# Fitting a nanobody to a YlxR domain-containing protein

This site on a YlxR domain-containing protein mixes nonpolar side chains with a histidine and charges of both signs. A binder has to cover the greasy surface without stranding polar groups away from water.

Target sequence: MCTVIVGDAPRRTCIACRQKADRDELTRFVIRPDQHPAIVHDVSATLPGRGAWVHPDAACLKKALTSASFARAFRTKVTASDLPRMDTEPKKSG

Starting nanobody (VHH): EVQLVESGGGLVQPGGSLRLSCAASGFDFEYYIMSWVRQAPGKGLEWIGRIWPFGATDYNPSLKSLVTISRDNSKNTLYLQMNSLRAEDTATYYCARYADRSKSGLDIWGQGTTVTVSS

In silico complex, binder last:
């Protein structure tokens, strides 16, 4: 039970743009090797383990949602099948 | 241009169900947090909930048991399923997009679709 209220929320670094932000402004991902896909969106930011934090905007999400970005963030191998599903094909702009 | 167009509103009997749709265009829908908001006649805006790109949802606690938000990123479409409708659910229902970094909350809105719950 946490009874201490400390002013501002803890800050985290977005893995896409490398800027710090309050954790309440960021989206958290964790890796759960026992799940498929293994990288999951932790909506409440309560799941155990190392978090990868990303701004919830298109630019940061596009940069972060790669095997390389998550492999770096979680310090483990990440394959395309581990990534959260976007049901999206690569496409031309516009 | 960025556009959101709601559809599926109409007259429904109390206890009934209705599914609203929101067609998105002009932006990469799959990367945005999306939301439904409603406004009953003569009342203020009431936030219903939101859905992240990966399907996770967060709801207004007072409406959580009545609604389900879903999305189909391959069709650029947002959905609102409403069940066990009551007269108090009569409202204009808006589809909206969360702004970059959530600085301004919702930045793009549809024109709304009207749901009337009446005998």

Numbering is sequential along each chain. All structures and outcomes were computed, and none was measured in an experiment.

In the starting model, the binder's CDR1 lay against target A58, K62 and M86. CDR2 met a patch including target F29, H41 and L65, while CDR3 sat by target D57. This design was the first lead, and each variant was made from and compared with the current lead.

## W52F+R101G

Combining W52F in CDR2 with R101G in CDR3 reduced predicted binding. Binder W52 had rested on target H41 and V43, while R101 had touched target H55, hydrogen-bonded to Q19 and formed a salt bridge with D57. The variant could not be placed reliably, and neither change could be blamed alone.

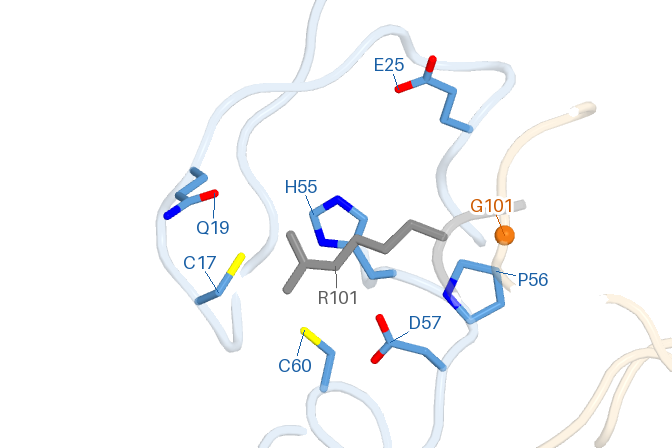
R101G near target Q19, H55 and D57, with the old side chain in gray, the new residue in orange and the target in blue. In every panel, a dashed line is a polar contact in that particular model; the description keeps to bonds found in a majority of the models.

## Y32D+D100P

Y32D in CDR1 together with D100P in CDR3 left predicted binding about unchanged. Binder D32 only grazed target A58, where tyrosine had packed, while P100 added target P56 to the existing D57 contact. Elsewhere, binder I33 and W52 gained packing, but D28 lost some and R101 lost its hydrogen bond. These effects may have cancelled, and the pair was not kept.

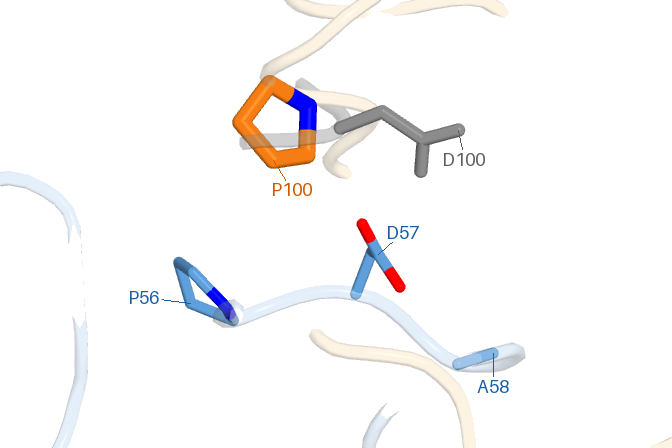
D100P beside target P56, D57 and A58.

## Y31R

The CDR1 change Y31R caused a large predicted loss. The tyrosine had lain against target A58, K62 and M86, and the variant had no dependable placement. Arginine probably suited this spot poorly because it removed a packing ring and brought positive charge near a lysine.

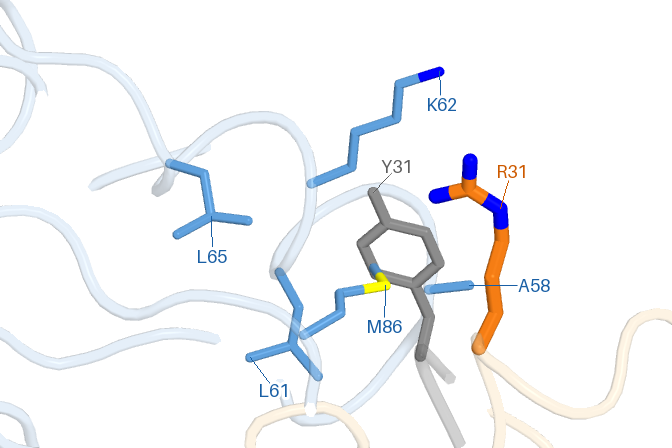
Y31R among target A58, K62 and M86.

## A56S

A56S in CDR2 was predicted to be neutral and was not adopted. Alanine had touched target V43, whereas serine met target H41 and hydrogen-bonded to it. A new hydrogen bond may bring little when both partners must give up water to form it.

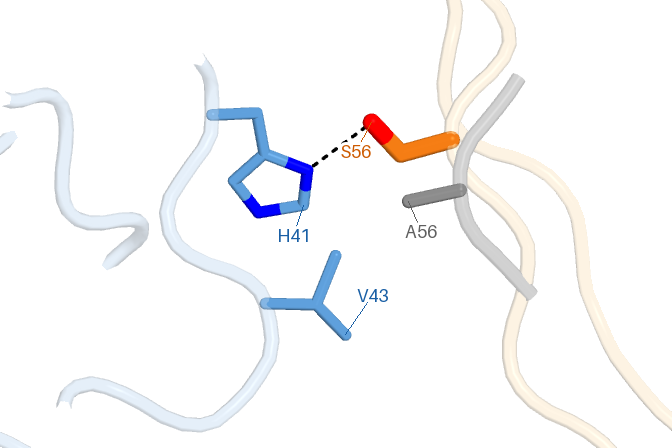
A56S with target H41 and V43.

## D28N+R101Y

With D28N in CDR1 and R101Y in CDR3, the modelled interaction became much weaker. Binder D28 and R101 had formed salt bridges with target K62 and D57, respectively. Removing both charges was a plausible cause, but no reliable complex emerged, and their shares could not be separated.

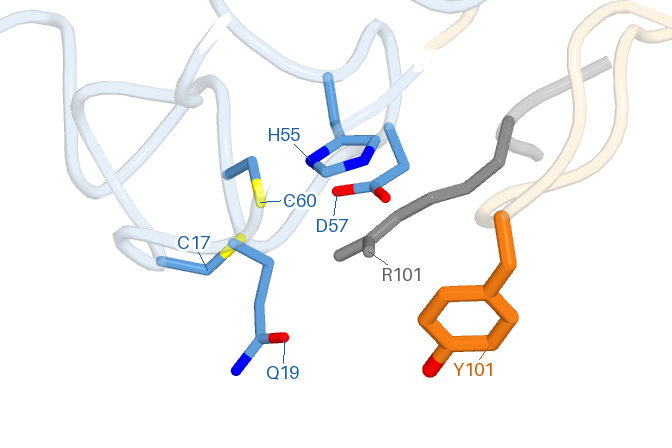
R101Y near target Q19, H55 and D57.

## P53E

P53E in CDR2 was computed to be unfavorable. Proline's contact with target M86 gave way to glutamate against target L61, and binder R101 lost its hydrogen bond to target Q19. A carboxylate was probably costly among these nonpolar neighbors.

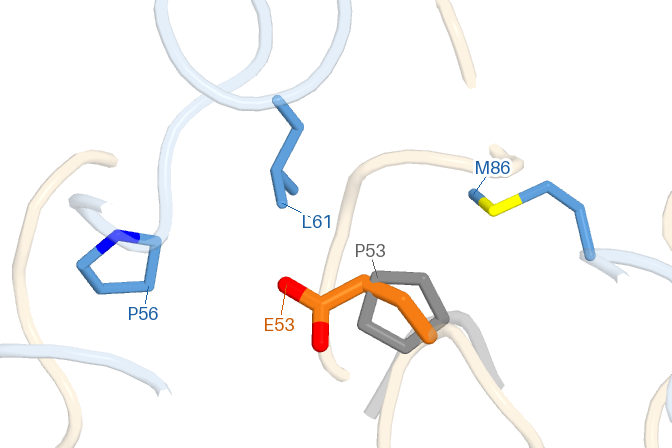
P53E beside target L61 and M86.

## Y31H

Predicted binding fell sharply with Y31H in CDR1. The binding geometry became uncertain, so no new contacts could be assigned. Histidine is aromatic but smaller and more polar than tyrosine, suggesting that a ring alone was not enough against target A58, K62 and M86.

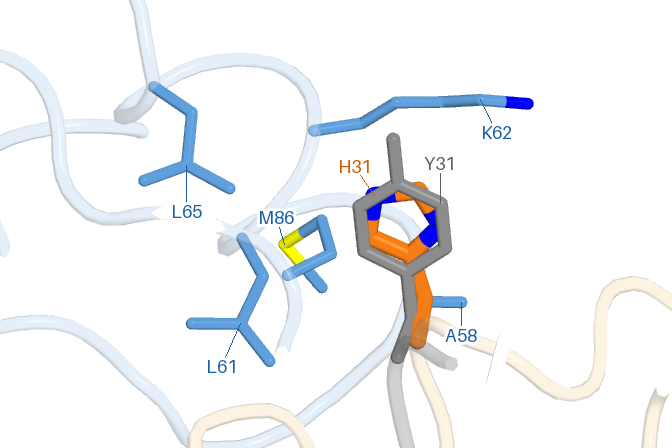
Y31H among target A58, K62 and M86.

## E30W

E30W in CDR1 gave a predicted loss. Glutamate had touched target M86, whereas tryptophan lay against target E89. Binder D28 also lost its packing against target K62, as did binder P53 against M86, so the bulky ring may have disturbed its neighbors.

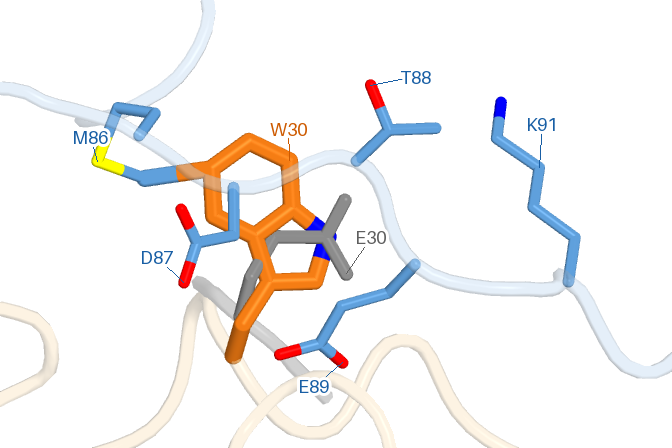
E30W near target M86 and E89.

## P53S

The CDR2 change P53S weakened the modelled interaction. Proline had rested on target M86, but the serine variant's position was unresolved. As with glutamate, a polar side chain seemed a poor replacement.

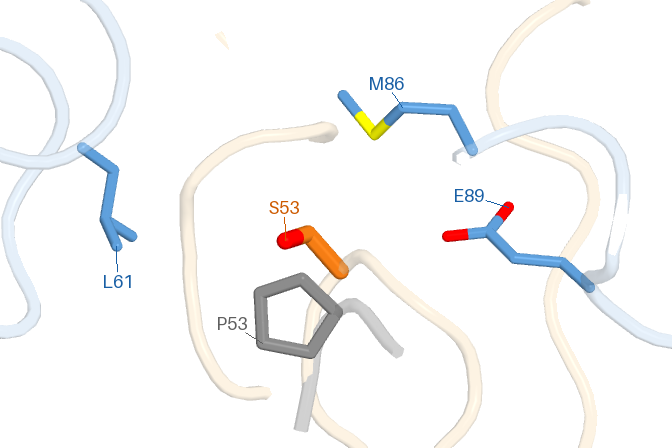
P53S with target L61, M86 and E89.

## P53I

Predicted binding was essentially unchanged by P53I, and the current lead kept proline. Isoleucine touched target L61 instead of M86, just as glutamate had. The contrast suggested that nonpolar character mattered more here than proline's ring or its particular partner.

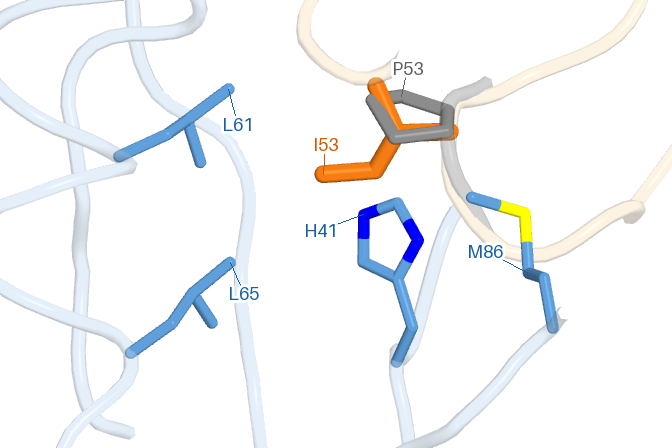
P53I near target L61, L65 and M86.

## R101L

R101L in CDR3 was predicted to be deleterious. Leucine could supply neither arginine's salt bridge to target D57 nor its hydrogen bond to Q19. No trustworthy complex was obtained, but the result fitted a role for these polar contacts in the starting design.

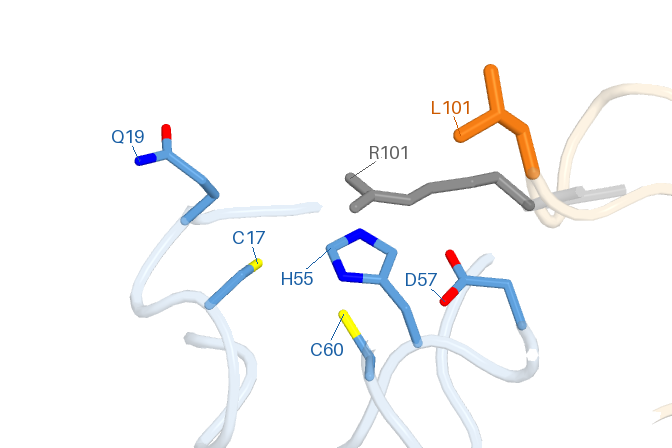
R101L near target Q19, H55 and D57.

## Y31E

Y31E in CDR1 was computed to be strongly unfavorable. Glutamate might in principle have paired with target K62, yet the variant found no well-defined fit. With arginine and histidine also costly, the likeliest explanation was the loss of tyrosine's broad packing against target A58, K62 and M86.

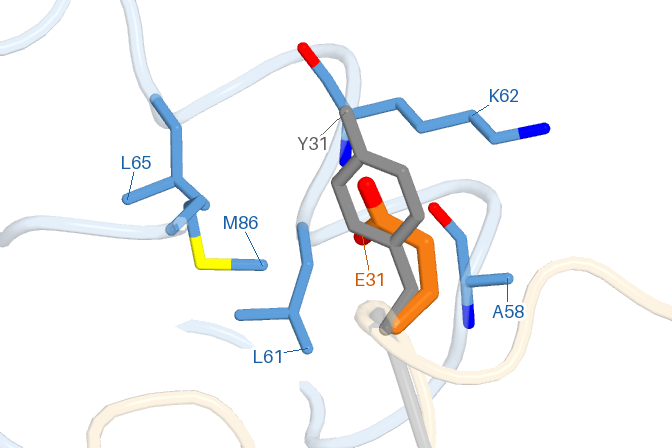
Y31E laid onto the current lead's pose, with target A58, K62 and M86.

## F54N

A large predicted loss followed F54N in CDR2. Phenylalanine had nestled among target F29, L65, P84 and M86. The variant could not be positioned with confidence, but a small polar amide would probably cover this hydrophobic patch poorly.

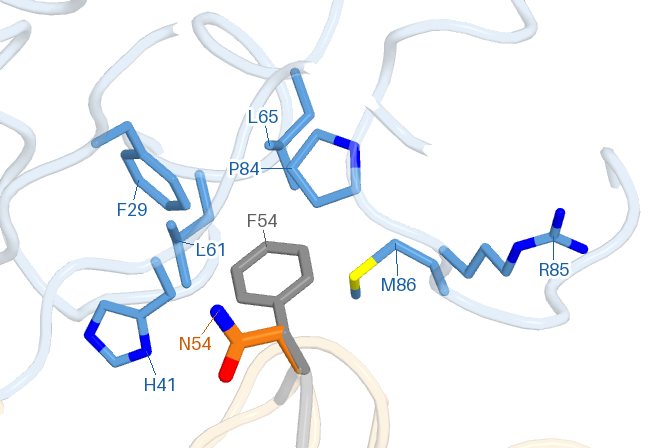
F54N laid onto the current lead's pose, with target F29, L65, P84 and M86.

## F54W

F54W in CDR2 improved predicted binding, and this variant became the current lead. Tryptophan kept the contacts with target F29, L65 and P84, gave up M86, and reached T27, H41 and L61. It also hydrogen-bonded to H41. The larger ring system likely filled the patch better while offering a polar partner to the histidine.

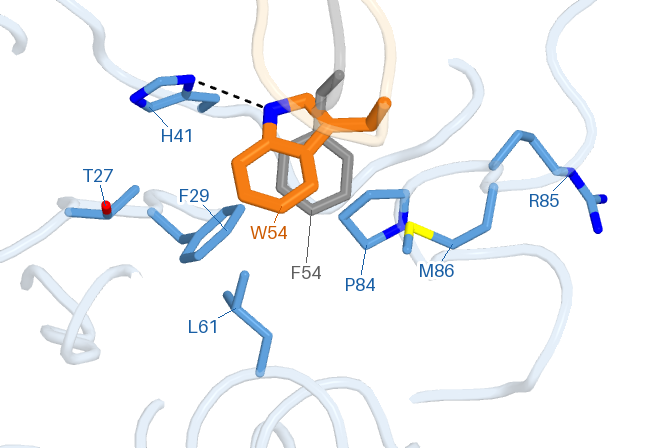
F54W among target T27, F29, H41, L61 and P84.

## D28E+D100P

Adding D28E in CDR1 and D100P in CDR3 produced a predicted gain, and both were carried forward. Binder E28 preserved the salt bridge to target K62, and P100 touched target P56 as well as D57. Binder P53 gained contact with target L61, and binder Y98 with P56. However, binder R101 stopped packing against D57, and binder D72 approached the like-charged target E89.

Proline may have helped by removing an acid beside target D57, but the credit could not be divided between the changes.

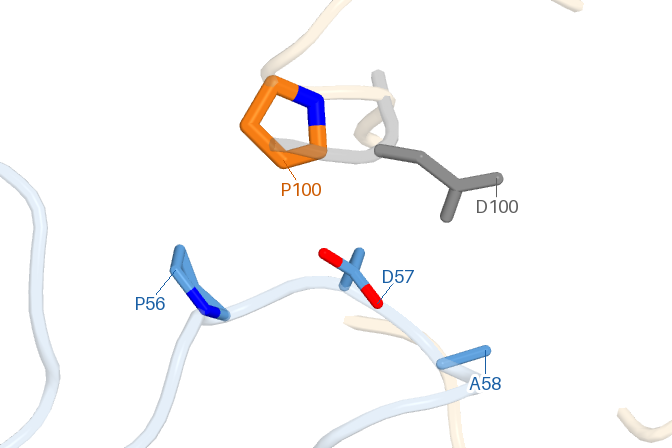
D100P against target P56, D57 and A58.

## W54N

W54N in CDR2 greatly reduced predicted binding. Tryptophan had spanned the patch around target F29, L61 and L65 and hydrogen-bonded to H41, whereas asparagine yielded no credible arrangement. Echoing F54N, this suggested that hydrogen-bonding ability could not replace a large nonpolar surface.

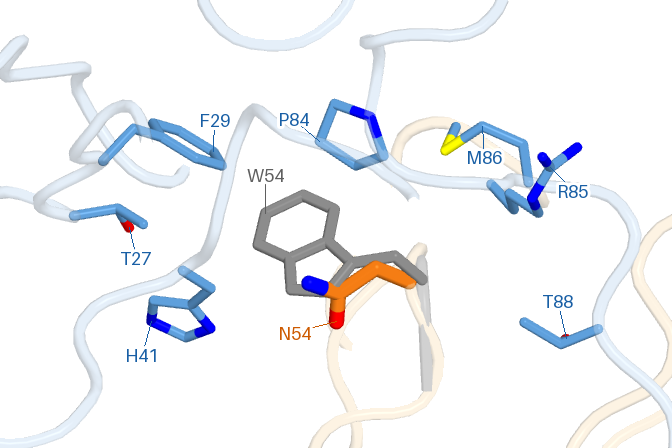
W54N laid onto the current lead's pose, with target T27, F29, H41 and P84.

## W52Y

The modelled interaction grew stronger with W52Y in CDR2, which joined the current lead. Both tryptophan and tyrosine lay against target H41, so the contacts did not explain the gain.

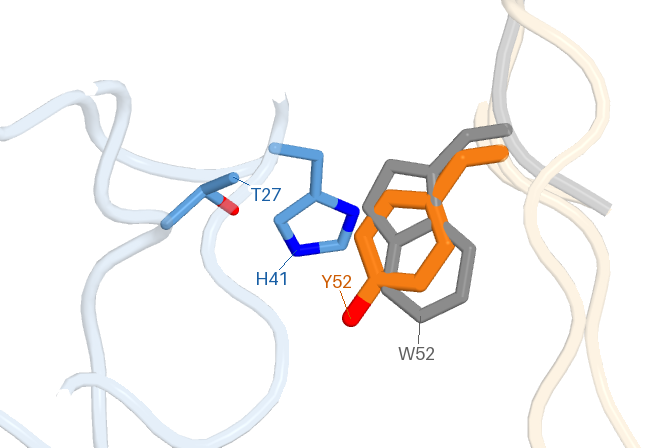
W52Y beside target T27 and H41.

## P100S

P100S in CDR3 was predicted to be highly deleterious, so proline stayed. It had packed against target P56 and D57, whereas serine merely brushed D57. Serine also lacks a charge, so removing the original acid was evidently not enough. Proline's shape or rigidity probably mattered in this background.

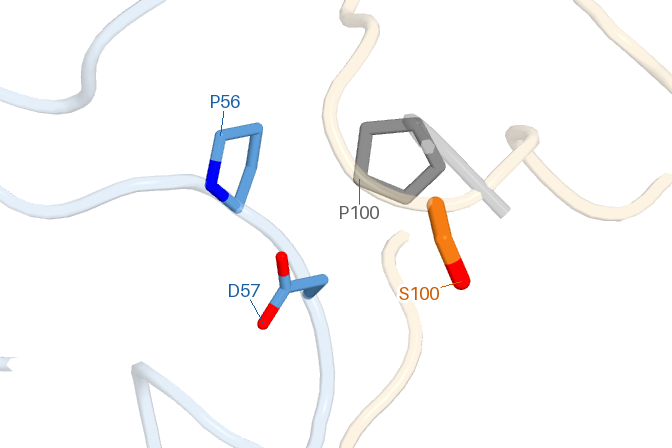
P100S beside target P56 and D57.

## D28E+W52Y+F54W+D100P

The best design carried D28E+W52Y+F54W+D100P. Its predicted binding was greatly improved over the start, although confidence in the modelled interface was only moderate.

Final nanobody: EVQLVESGGGLVQPGGSLRLSCAASGFEFEYYIMSWVRQAPGKGLEWIGRIYPWGATDYNPSLKSLVTISRDNSKNTLYLQMNSLRAEDTATYYCARYAPRSKSGLDIWGQGTTVTVSS

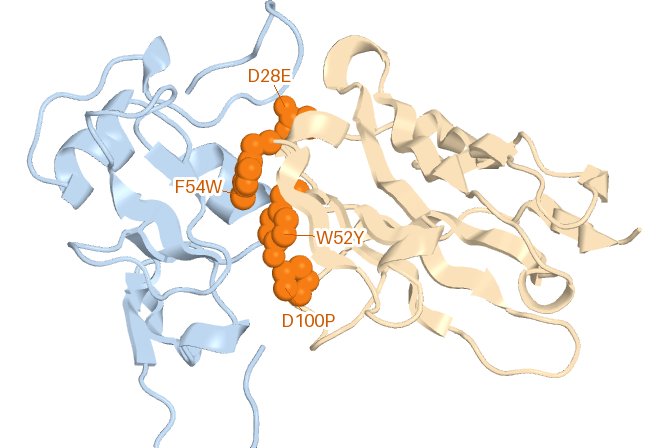
The final complex, with the target in pale blue, the binder in pale orange and the changed side chains as orange spheres.

## What this target wants from a binder

The predictions favored large aromatic side chains at binder positions 31 and 54: tyrosine against target A58, K62 and M86, and tryptophan over the patch around target F29, L61 and L65, with a hydrogen bond to H41. Around them, the favored design had tyrosine at 52 against target H41, a nonpolar residue at 53, proline at 100 against target P56 and D57, and an acid at 28 paired with target K62, although position 28 was never changed alone.

The predictions argued against charged or smaller polar replacements for binder Y31, asparagine at 54, polar residues at 53, tryptophan at 30 and serine at 100. They also favored keeping binder R101, with the caution that it was tested only in the starting design and was not among the final contacts.